# Mutations in a minibinder against NADPH-dependent 7-cyano-7-deazaguanine reductase

The surface that the binder covers on this bacterial NADPH-dependent 7-cyano-7-deazaguanine reductase consists mostly of strands and loops. It presents several basic side chains, a nonpolar patch of proline and phenylalanine, and stretches of exposed backbone. The binder has 77 residues and meets this surface with three helices and their adjoining loops. All structures and outcomes described here come from computation, and none has been measured in an experiment.

Target sequence: MSERAKLDLFDNPHPERDYCITIKCPEFTSVCPRTGQPDFGEITIEYCPDKLCIELKSLKFYLQSYRNKGIFYEALTNDILNDLCNNSKPRWMKVTSRFKPRGGIITEVFAEYKADSPAQPVLRSSAKGESIQRRRKHPRRMVRRAGK

Starting binder sequence: EPELDLANDEHYRLVERLFEKLGEDKFDELWMRLMKKYGGKDEEEYPSEEEAQKEREKVRQKIYNDPEFREAIRKAQ

This is the structural model for those sequences.
């Protein structure tokens, strides 16, 4: 139930099964932050939904919002992963970007999220494999909506 | 004569087709030449990244409306 504009979600019709959705988006573009010229590429999203699936029309508009954005490939790939995961909360997700050549160089960026991985090993702080518990569930205070 | 905007799918495809027809080197050469024509600056000359992006957007729109760029778009169709 995120206030993240531009993404719509719908209930996963088969939450009892771990299945993979692959979405290929071959008409992705952003602009080079140094020169303003368009960079052409494609985004591949692979995920295993938990409770929510990503609605494709809203995903199209979300990805189109990058078309005039000056942003490095590394930043946009991770931003897309974070935005999609924050909204859909999948069991896992992988985002891959692949861009057409610039200066004879082809760039591919891969980022992934796994729900059962510690986002930070707050329970681990040593190379010896000791587990250090930092924090239990926190009582929620009033949370400001949107934007965060 | 419509203003080109990458957020519009048809406009995106026009620009992407030009890139495919010219290839990266010729597209980059055309772009950089037009950037200089319309006063584009190196990123070091802007006081902030926010200001740099706004200026680059203005220059990008001038490039899209440039007669040479428009002719190249038409030829790539």
């Amino acid at each position: 139930m995120s206030e993240r504009a531009k993404l719509d979600l719908f209930d996963n019709p088969h939450p009892e099964r771990d299945y993979c959705i692959t979405i290929k988006c071959p008409e992705f573009t952003s602009v080079c932050p140094r020169t303003g010229q368009p960079d052409f590429g494609e985004i591949t999203i692979e995920y295993c939904p938990d409770k929510l699936c990503i609605e494709l029309k809203s995903l199209k508009f979300y990805l189109q919002s990058y078309r005039n954005k000056g942003i490095f490939y590394e930043a946009l790939t991770n931003d897309i992963l974070n935005d999609l995961c924050n909204n859909s909360k999948p069991r896992w997700m992988k985002v891959t970007s692949r861009f057409k050549p610039r200066g004879g160089i082809i760039t591919e960026v891969f980022a992934e999220y796994k729900a059962d991985s510690p986002a930070q090993p707050v329970l681990r702080s040593s190379a010896k494999g000791e587990s250090i518990q930092r924090r239990r569930k926190h009582p929620r205070r009033m949370v400001r909506r949107a934007g965060k | 004569e419509p203003e080109l905007d990458l957020a519009n799918d048809e406009h995106y495809r026009l620009v992407e087709r030009l890139f495919e027809k010219l290839g990266e080197d010729k597209f980059d050469e055309l772009w950089m030449r037009l950037m200089k024509k319309y006063g584009g600056k190196d990123e070091e000359e802007y006081p902030s990244e926010e200001e740099a992006q706004k200026e680059r957007e203005k220059v990008r729109q001038k490039i899209y409306n440039d007669p040479e760029f428009r002719e190249a778009i038409r030829k790539a169709q």

Each variant is compared with the parent sequence, meaning the best design up to that point. Mutations are always in the binder, and target residues are identified as such.

## Helix 2 and the N-terminal loop

The first variant has aspartate in place of Glu24, a helix 2 residue that rests against target Pro101 and Arg102 and hydrogen-bonds to the backbone from Arg102 to Gly104. It ranks higher and becomes the parent sequence. Asp24 gives up target Arg102 but keeps the other contacts, and binder Glu20 settles against target Lys100. The shorter side chain may hold its carboxylate at the glycine backbone with less freedom to move.

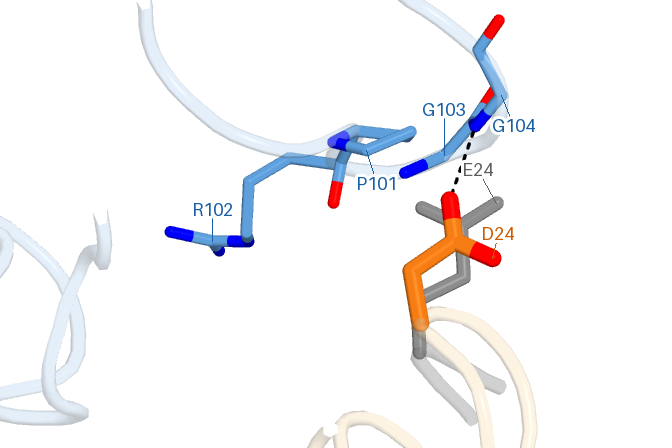
Aspartate (orange) in place of Glu24 (gray), with target Pro101 to Gly104 in blue. Throughout, dashed lines are the polar contacts of just the one model drawn; some don't hold up in repeat predictions, and the text doesn't count them.

The next variant combines tyrosine in place of Leu6, phenylalanine in place of Asp28 and glutamine in place of Met32. Leu6, in the N-terminal loop, contacts target Arg67, while on helix 2 Asp28 pairs with target Arg102 and Met32 touches target Thr35. Computed binding goes down sharply. Tyr6 lies against target Asn68, Phe28 meets target Thr35 and Gln37, and Gln32 bonds to the Thr35 backbone. The lost salt bridge is a plausible cause, though no mutation is isolated.

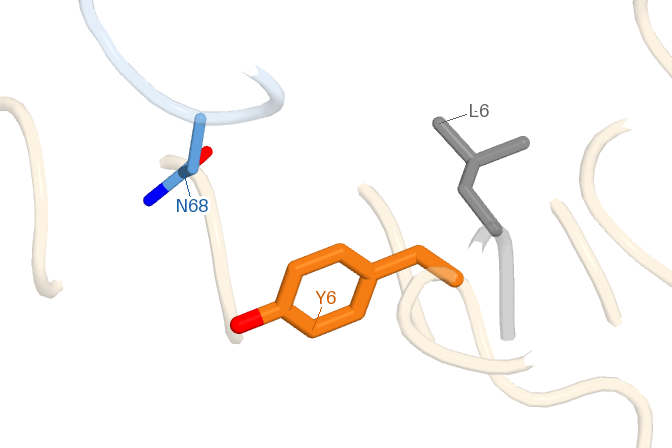
Tyrosine in place of Leu6 near target Asn68, with the old binder superimposed on the new pose.

## Helices 3 and 1

Glutamine in place of Arg56 alters a helix 3 residue that lies along target Pro33 to Gly36 and hydrogen-bonds to the backbone of Pro33 and Arg34. The ranking is essentially unchanged, and the mutation is not kept. Gln56 retains the bond to target Pro33, and binder Asp42 gains a salt bridge with target Arg34, which may offset the lost packing.

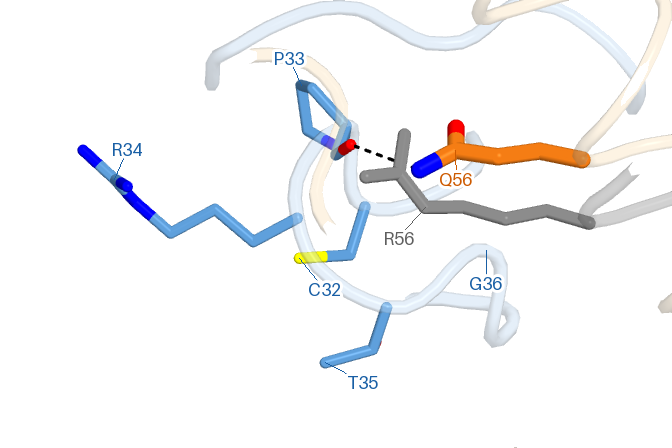
Glutamine in place of Arg56, beside target Cys32 to Gly36.

Lysine in place of Tyr12 comes with phenylalanine in place of Glu43. Tyr12, on helix 1, touches target Glu27, Thr29, Phe40 and Arg67; Glu43, in the loop after helix 2, touches target Arg34. This variant scores below the parent sequence. Phe43 adds contact with target Pro33, but Lys12 reaches only target Thr29. A flexible chain probably covers this patch less well than a ring, although either mutation could be responsible.

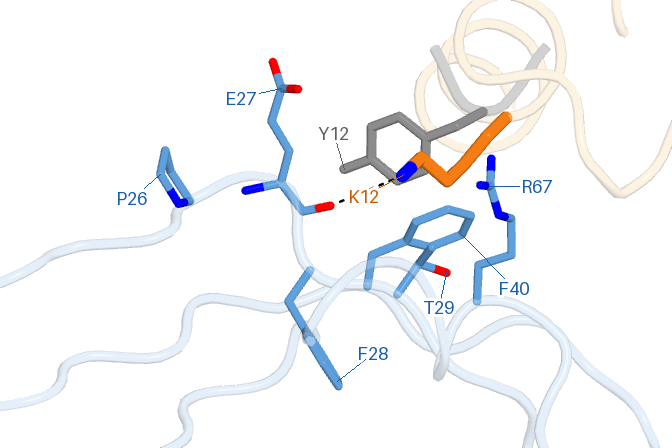
Lysine in place of Tyr12, with target Glu27, Thr29, Phe40 and Arg67 among the residues drawn.

Farther along helix 1, aspartate in place of Glu16 shortens a side chain that leans on target Phe40. The two designs come out about level, so the parent sequence stays. Asp16 still touches Phe40 and forms a salt bridge with target Lys100, suggesting that either acid fits here.

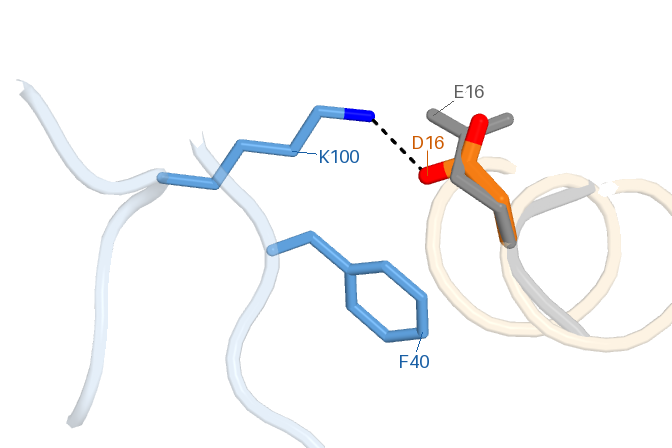
Aspartate in place of Glu16, with target Phe40 and Lys100.

One turn later, aspartate in place of Glu20 shortens a residue that both lies against target Lys100 and pairs with its charge. Computed binding hardly moves, and Glu20 remains. Asp20 keeps the salt bridge without the packing, which therefore seems to contribute little.

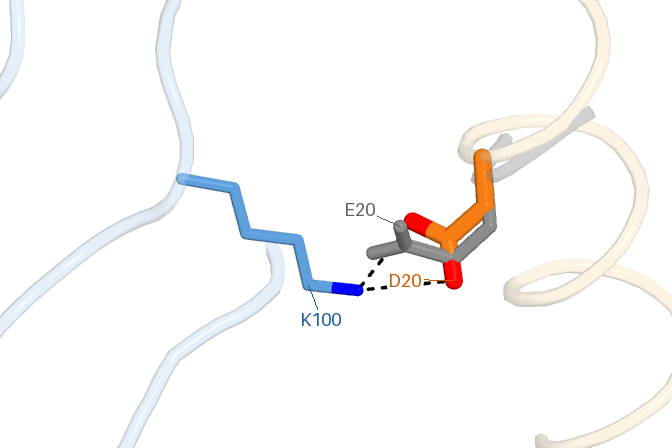
Aspartate in place of Glu20, facing target Lys100.

Another variant puts tyrosine in place of Glu20, that same partner of target Lys100, and aspartate in place of Gln53, a helix 3 residue that touches target Gly70 and bonds to its backbone. It ranks lower. Tyr20 rests on the lysine without a salt bridge, and Asp53 only grazes the glycine. Either missing polar contact could account for the decline.

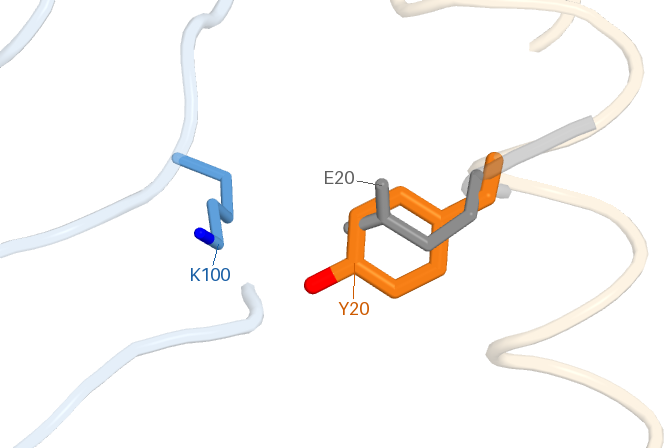
Tyrosine in place of Glu20, next to target Lys100.

## The target segment from Pro33 to Pro38 and its neighbors

Lysine in place of Arg13 is paired with aspartate in place of Trp31. Arg13, on helix 1, forms a salt bridge with target Glu27; Trp31, on helix 2, covers target Gly36 to Pro38 and bonds to the Thr35 backbone. The variant comes out far behind in the prediction. Its placement on the target is too uncertain for contacts to be read. Exchanging a broad ring for a small charged group is the likelier cause, but that inference rests on chemistry alone.

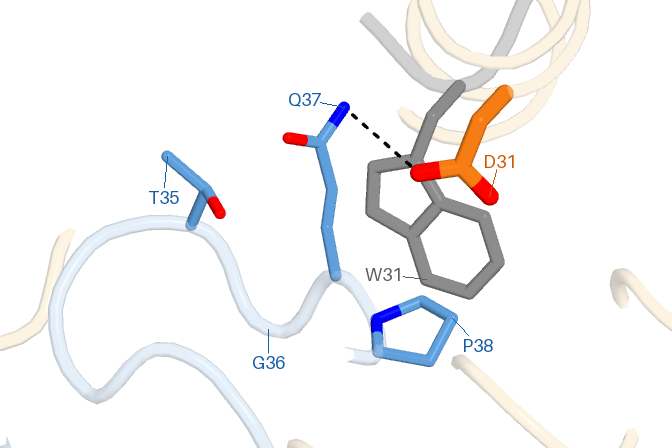
Aspartate in place of Trp31, with target Thr35 to Pro38.

The following variant carries phenylalanine in place of Leu6, lysine in place of Gln53 and phenylalanine in place of Arg56. The old residues hydrogen-bond to the target at Arg67, Gly70, and Pro33 and Arg34, respectively. The modelled interaction gets much weaker. Phe6 touches target Thr29, Pro38, Phe40 and Arg67, and Phe56 covers target Pro33 to Gly36, but all those hydrogen bonds disappear. Added nonpolar contact apparently does not compensate.

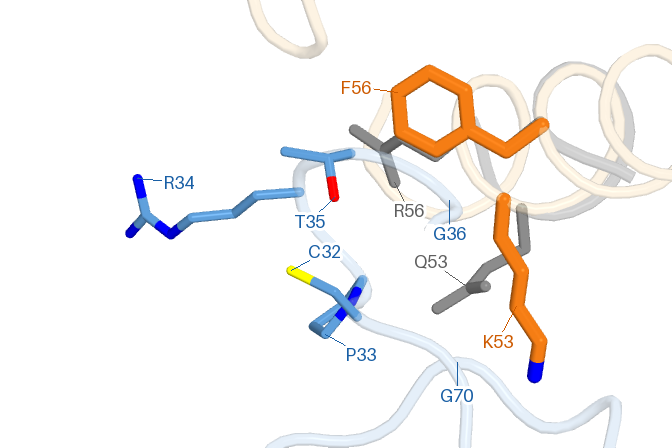
Phenylalanine in place of Arg56 and lysine in place of Gln53, with target Cys32 to Gly36 and Gly70.

Glutamine in place of Glu16, tyrosine in place of Asp24 and asparagine in place of Arg56 change all three helices. The old residues contact the target at Phe40, the Pro101 to Gly104 loop, and Pro33 to Gly36, respectively. Computed binding goes down. Gln16 stays on Phe40, Tyr24 touches target Arg102 and Gly103 without the backbone bonds, and Asn56 scarcely reaches the target. Binder Asp28 also loses its salt bridge to Arg102, leaving several possible causes.

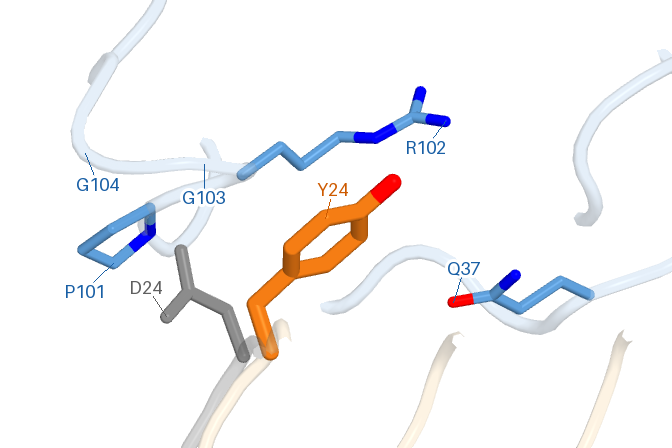
Tyrosine in place of Asp24, with target Gln37 and Pro101 to Gly104.

## The binder loops and target Arg34

Lysine in place of Glu3 and valine in place of Glu43 now accompany glutamine in place of Arg56. Glu3 has no lasting target contact, Glu43 touches target Arg34, and Arg56 spans target Pro33 to Gly36. The variant scores above the parent sequence, and all three mutations carry forward. Lys3 stays clear of the target, Val43 rests on Arg34, and Gln56 bonds to the backbone of Pro33 and Arg34. Since Gln56 alone makes little difference, the gain probably involves the other mutations, though the contacts do not show how.

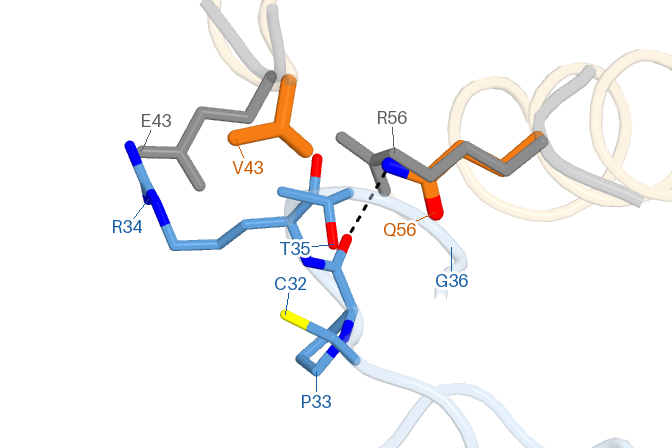
Glutamine in place of Arg56 and valine in place of Glu43, along target Cys32 to Gly36.

Threonine in place of Asn8 changes a loop residue that only brushes target Arg67. The prediction is about even, and Asn8 is retained. Thr8 is equally peripheral, which may explain the tolerance.

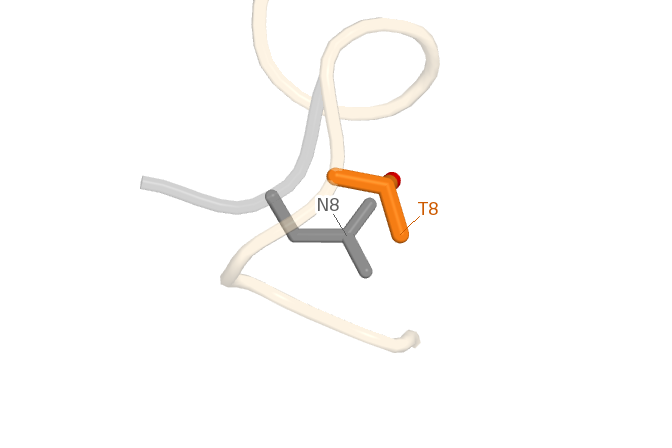
Threonine in place of Asn8, with no target residue near enough to draw.

Next come leucine in place of Asp42, a loop residue with no stable target contact, and phenylalanine in place of Tyr64, a helix 3 residue that just skims target Pro38. The modelled interaction gets stronger, and both enter the parent sequence. Leu42 lies against target Arg34, Val43 gains a backbone-to-backbone hydrogen bond with it, and Phe64 makes no persistent contact. Leucine may suit the nonpolar stem of the arginine, though an indirect effect of Phe64 cannot be excluded.

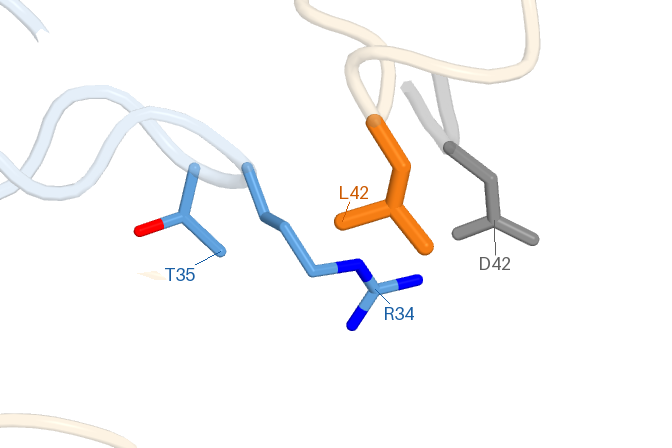
Leucine in place of Asp42, beside target Arg34 and Thr35.

## The target Phe40 patch and Arg34 loop

On helix 1, alanine in place of Val15 is combined with aspartate in place of Glu20. Val15 touches target Phe40, and Glu20 pairs with target Lys100. This variant comes out ahead in the prediction, and both mutations are kept. Ala15 has little contact with Phe40, Asp20 preserves the salt bridge, and the backbones of binder Leu6 and Ala7 bond to target Asn68 and Arg67. Asp20 alone is neutral in an earlier parent sequence, so the smaller residue at 15 may let the helix settle differently.

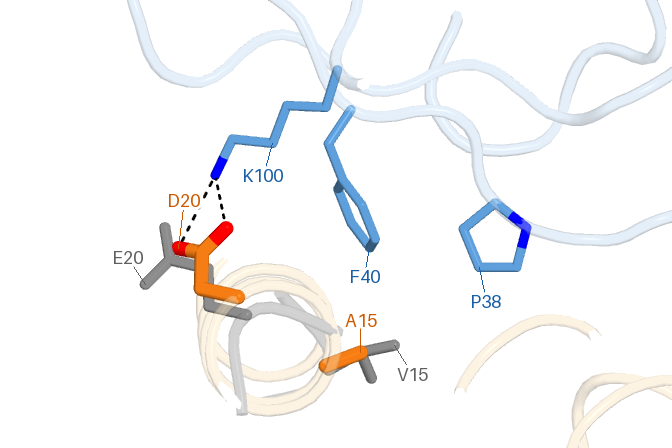
Aspartate in place of Glu20 and alanine in place of Val15, with target Pro38, Phe40 and Lys100.

Serine in place of Gln56 trims a side chain that bonds to the backbone of target Arg34 and touches Gly36. The variant ranks lower. Ser56 loses the bond and barely reaches the glycine, so it is probably too short for the gap.

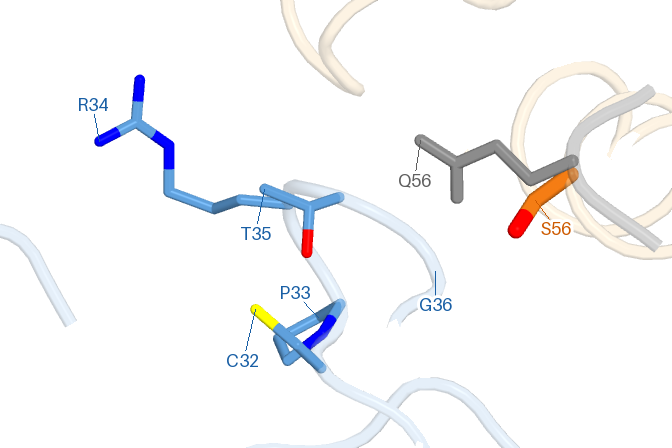
Serine in place of Gln56, opposite target Cys32 to Gly36.

Threonine in place of Ala7 and tyrosine in place of Val43 alter loop residues whose backbones bond to target Arg67 and Arg34, respectively. The result scores far below the parent sequence. Tyr43 keeps its bond and adds target Pro33, but Thr7 loses steady contact and Leu6 releases target Asn68. Disturbance of the N-terminal loop is a plausible reason, although the ring at 43 may also contribute.

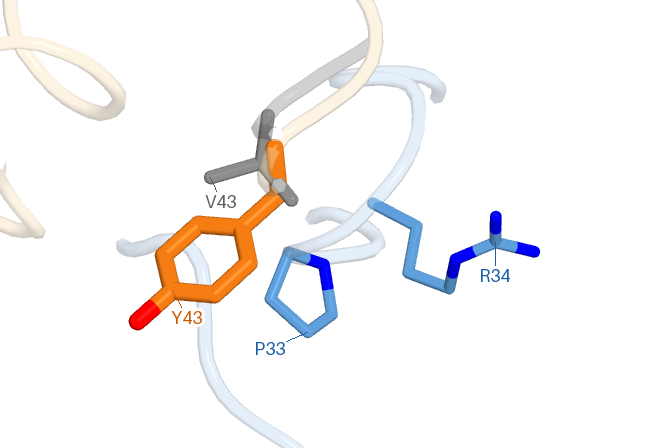
Tyrosine in place of Val43, with target Pro33 and Arg34.

Aspartate in place of Leu6, isoleucine in place of Phe19 and aspartate in place of Gln56 appear together. Leu6 bonds to target Asn68, Phe19 on helix 1 covers target Phe40 and Lys100, and Gln56 bonds to target Arg34. Computed binding goes down steeply. Asp6 has no lasting contact, Ile19 keeps only Phe40, and Asp56 bonds instead to the backbone of target Gly36. The cost may be shared among all three sites.

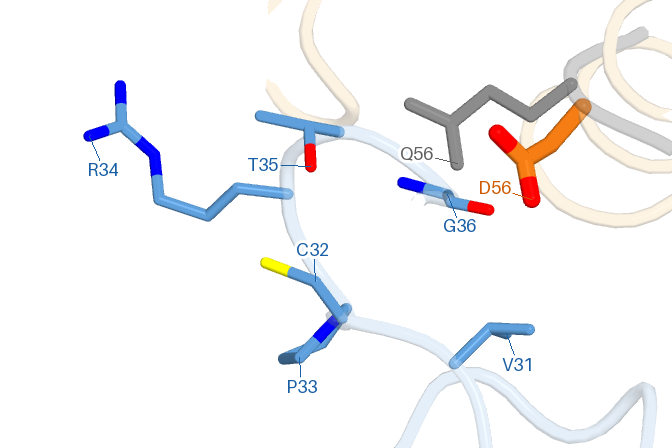
Aspartate in place of Gln56, near target Val31 to Gly36.

Glutamine in place of Glu16, this time alone, changes a residue that now touches target Phe40 and forms a salt bridge with target Lys100. The variant ranks much lower. Gln16 touches both but cannot pair charges, and binder Leu6 loses its bond to target Asn68. Because glutamine is similar in size and aspartate is tolerated in an earlier parent sequence, negative charge appears to be what matters here.

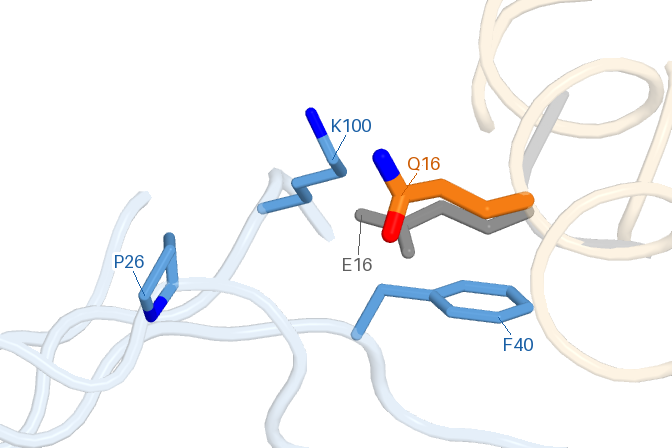
Glutamine in place of Glu16, with target Pro26, Phe40 and Lys100.

## The whole interface

The best design is the variant that introduces Ala15 and Asp20, and it also carries Lys3, Asp24, Leu42, Val43, Gln56 and Phe64. It ranks far higher than the starting design, and its interface is predicted with confidence.

Final binder sequence: EPKLDLANDEHYRLAERLFDKLGDDKFDELWMRLMKKYGGKLVEEYPSEEEAQKEQEKVRQKIFNDPEFREAIRKAQ

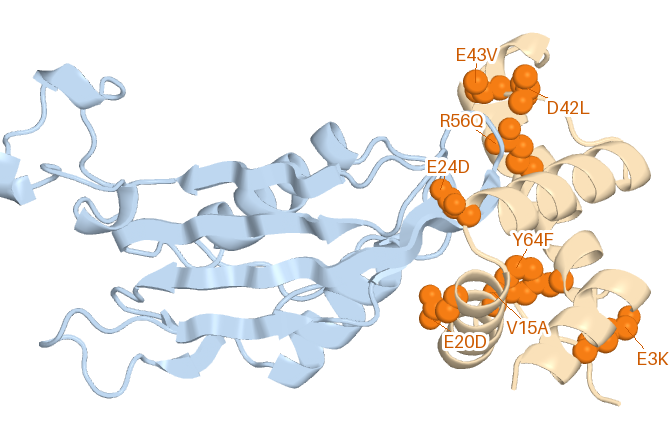
The final complex, with the target in pale blue, the binder in pale orange and side chains that differ from the start as orange spheres.

The predictions favor a binder that presents acids to the target stretch from Lys100 to Gly104: carboxylates at 16 and 20 for the lysine, aspartate at 24 for the glycine backbone, and probably aspartate at 28 for Arg102. They also favor keeping binder Tyr12, Phe19 and Trp31 over the surface around target Pro38 and Phe40, although that evidence comes from combined mutations.

Around target Arg34, the preferred design has aliphatic side chains at 42 and 43, and position 56 does best with a long hydrogen-bond donor, glutamine or arginine. Binder Leu6, Ala7 and Gln53 supply further hydrogen bonds worth preserving. The clearest changes to avoid are neutralizing position 16 and shortening 56 to serine. Variants with new aromatic rings at 6, 20, 24, 28, 43 or 56 also fall behind in the prediction, always alongside other mutations, which suggests that added bulk is a poor substitute for matched charges and backbone hydrogen bonds on this surface.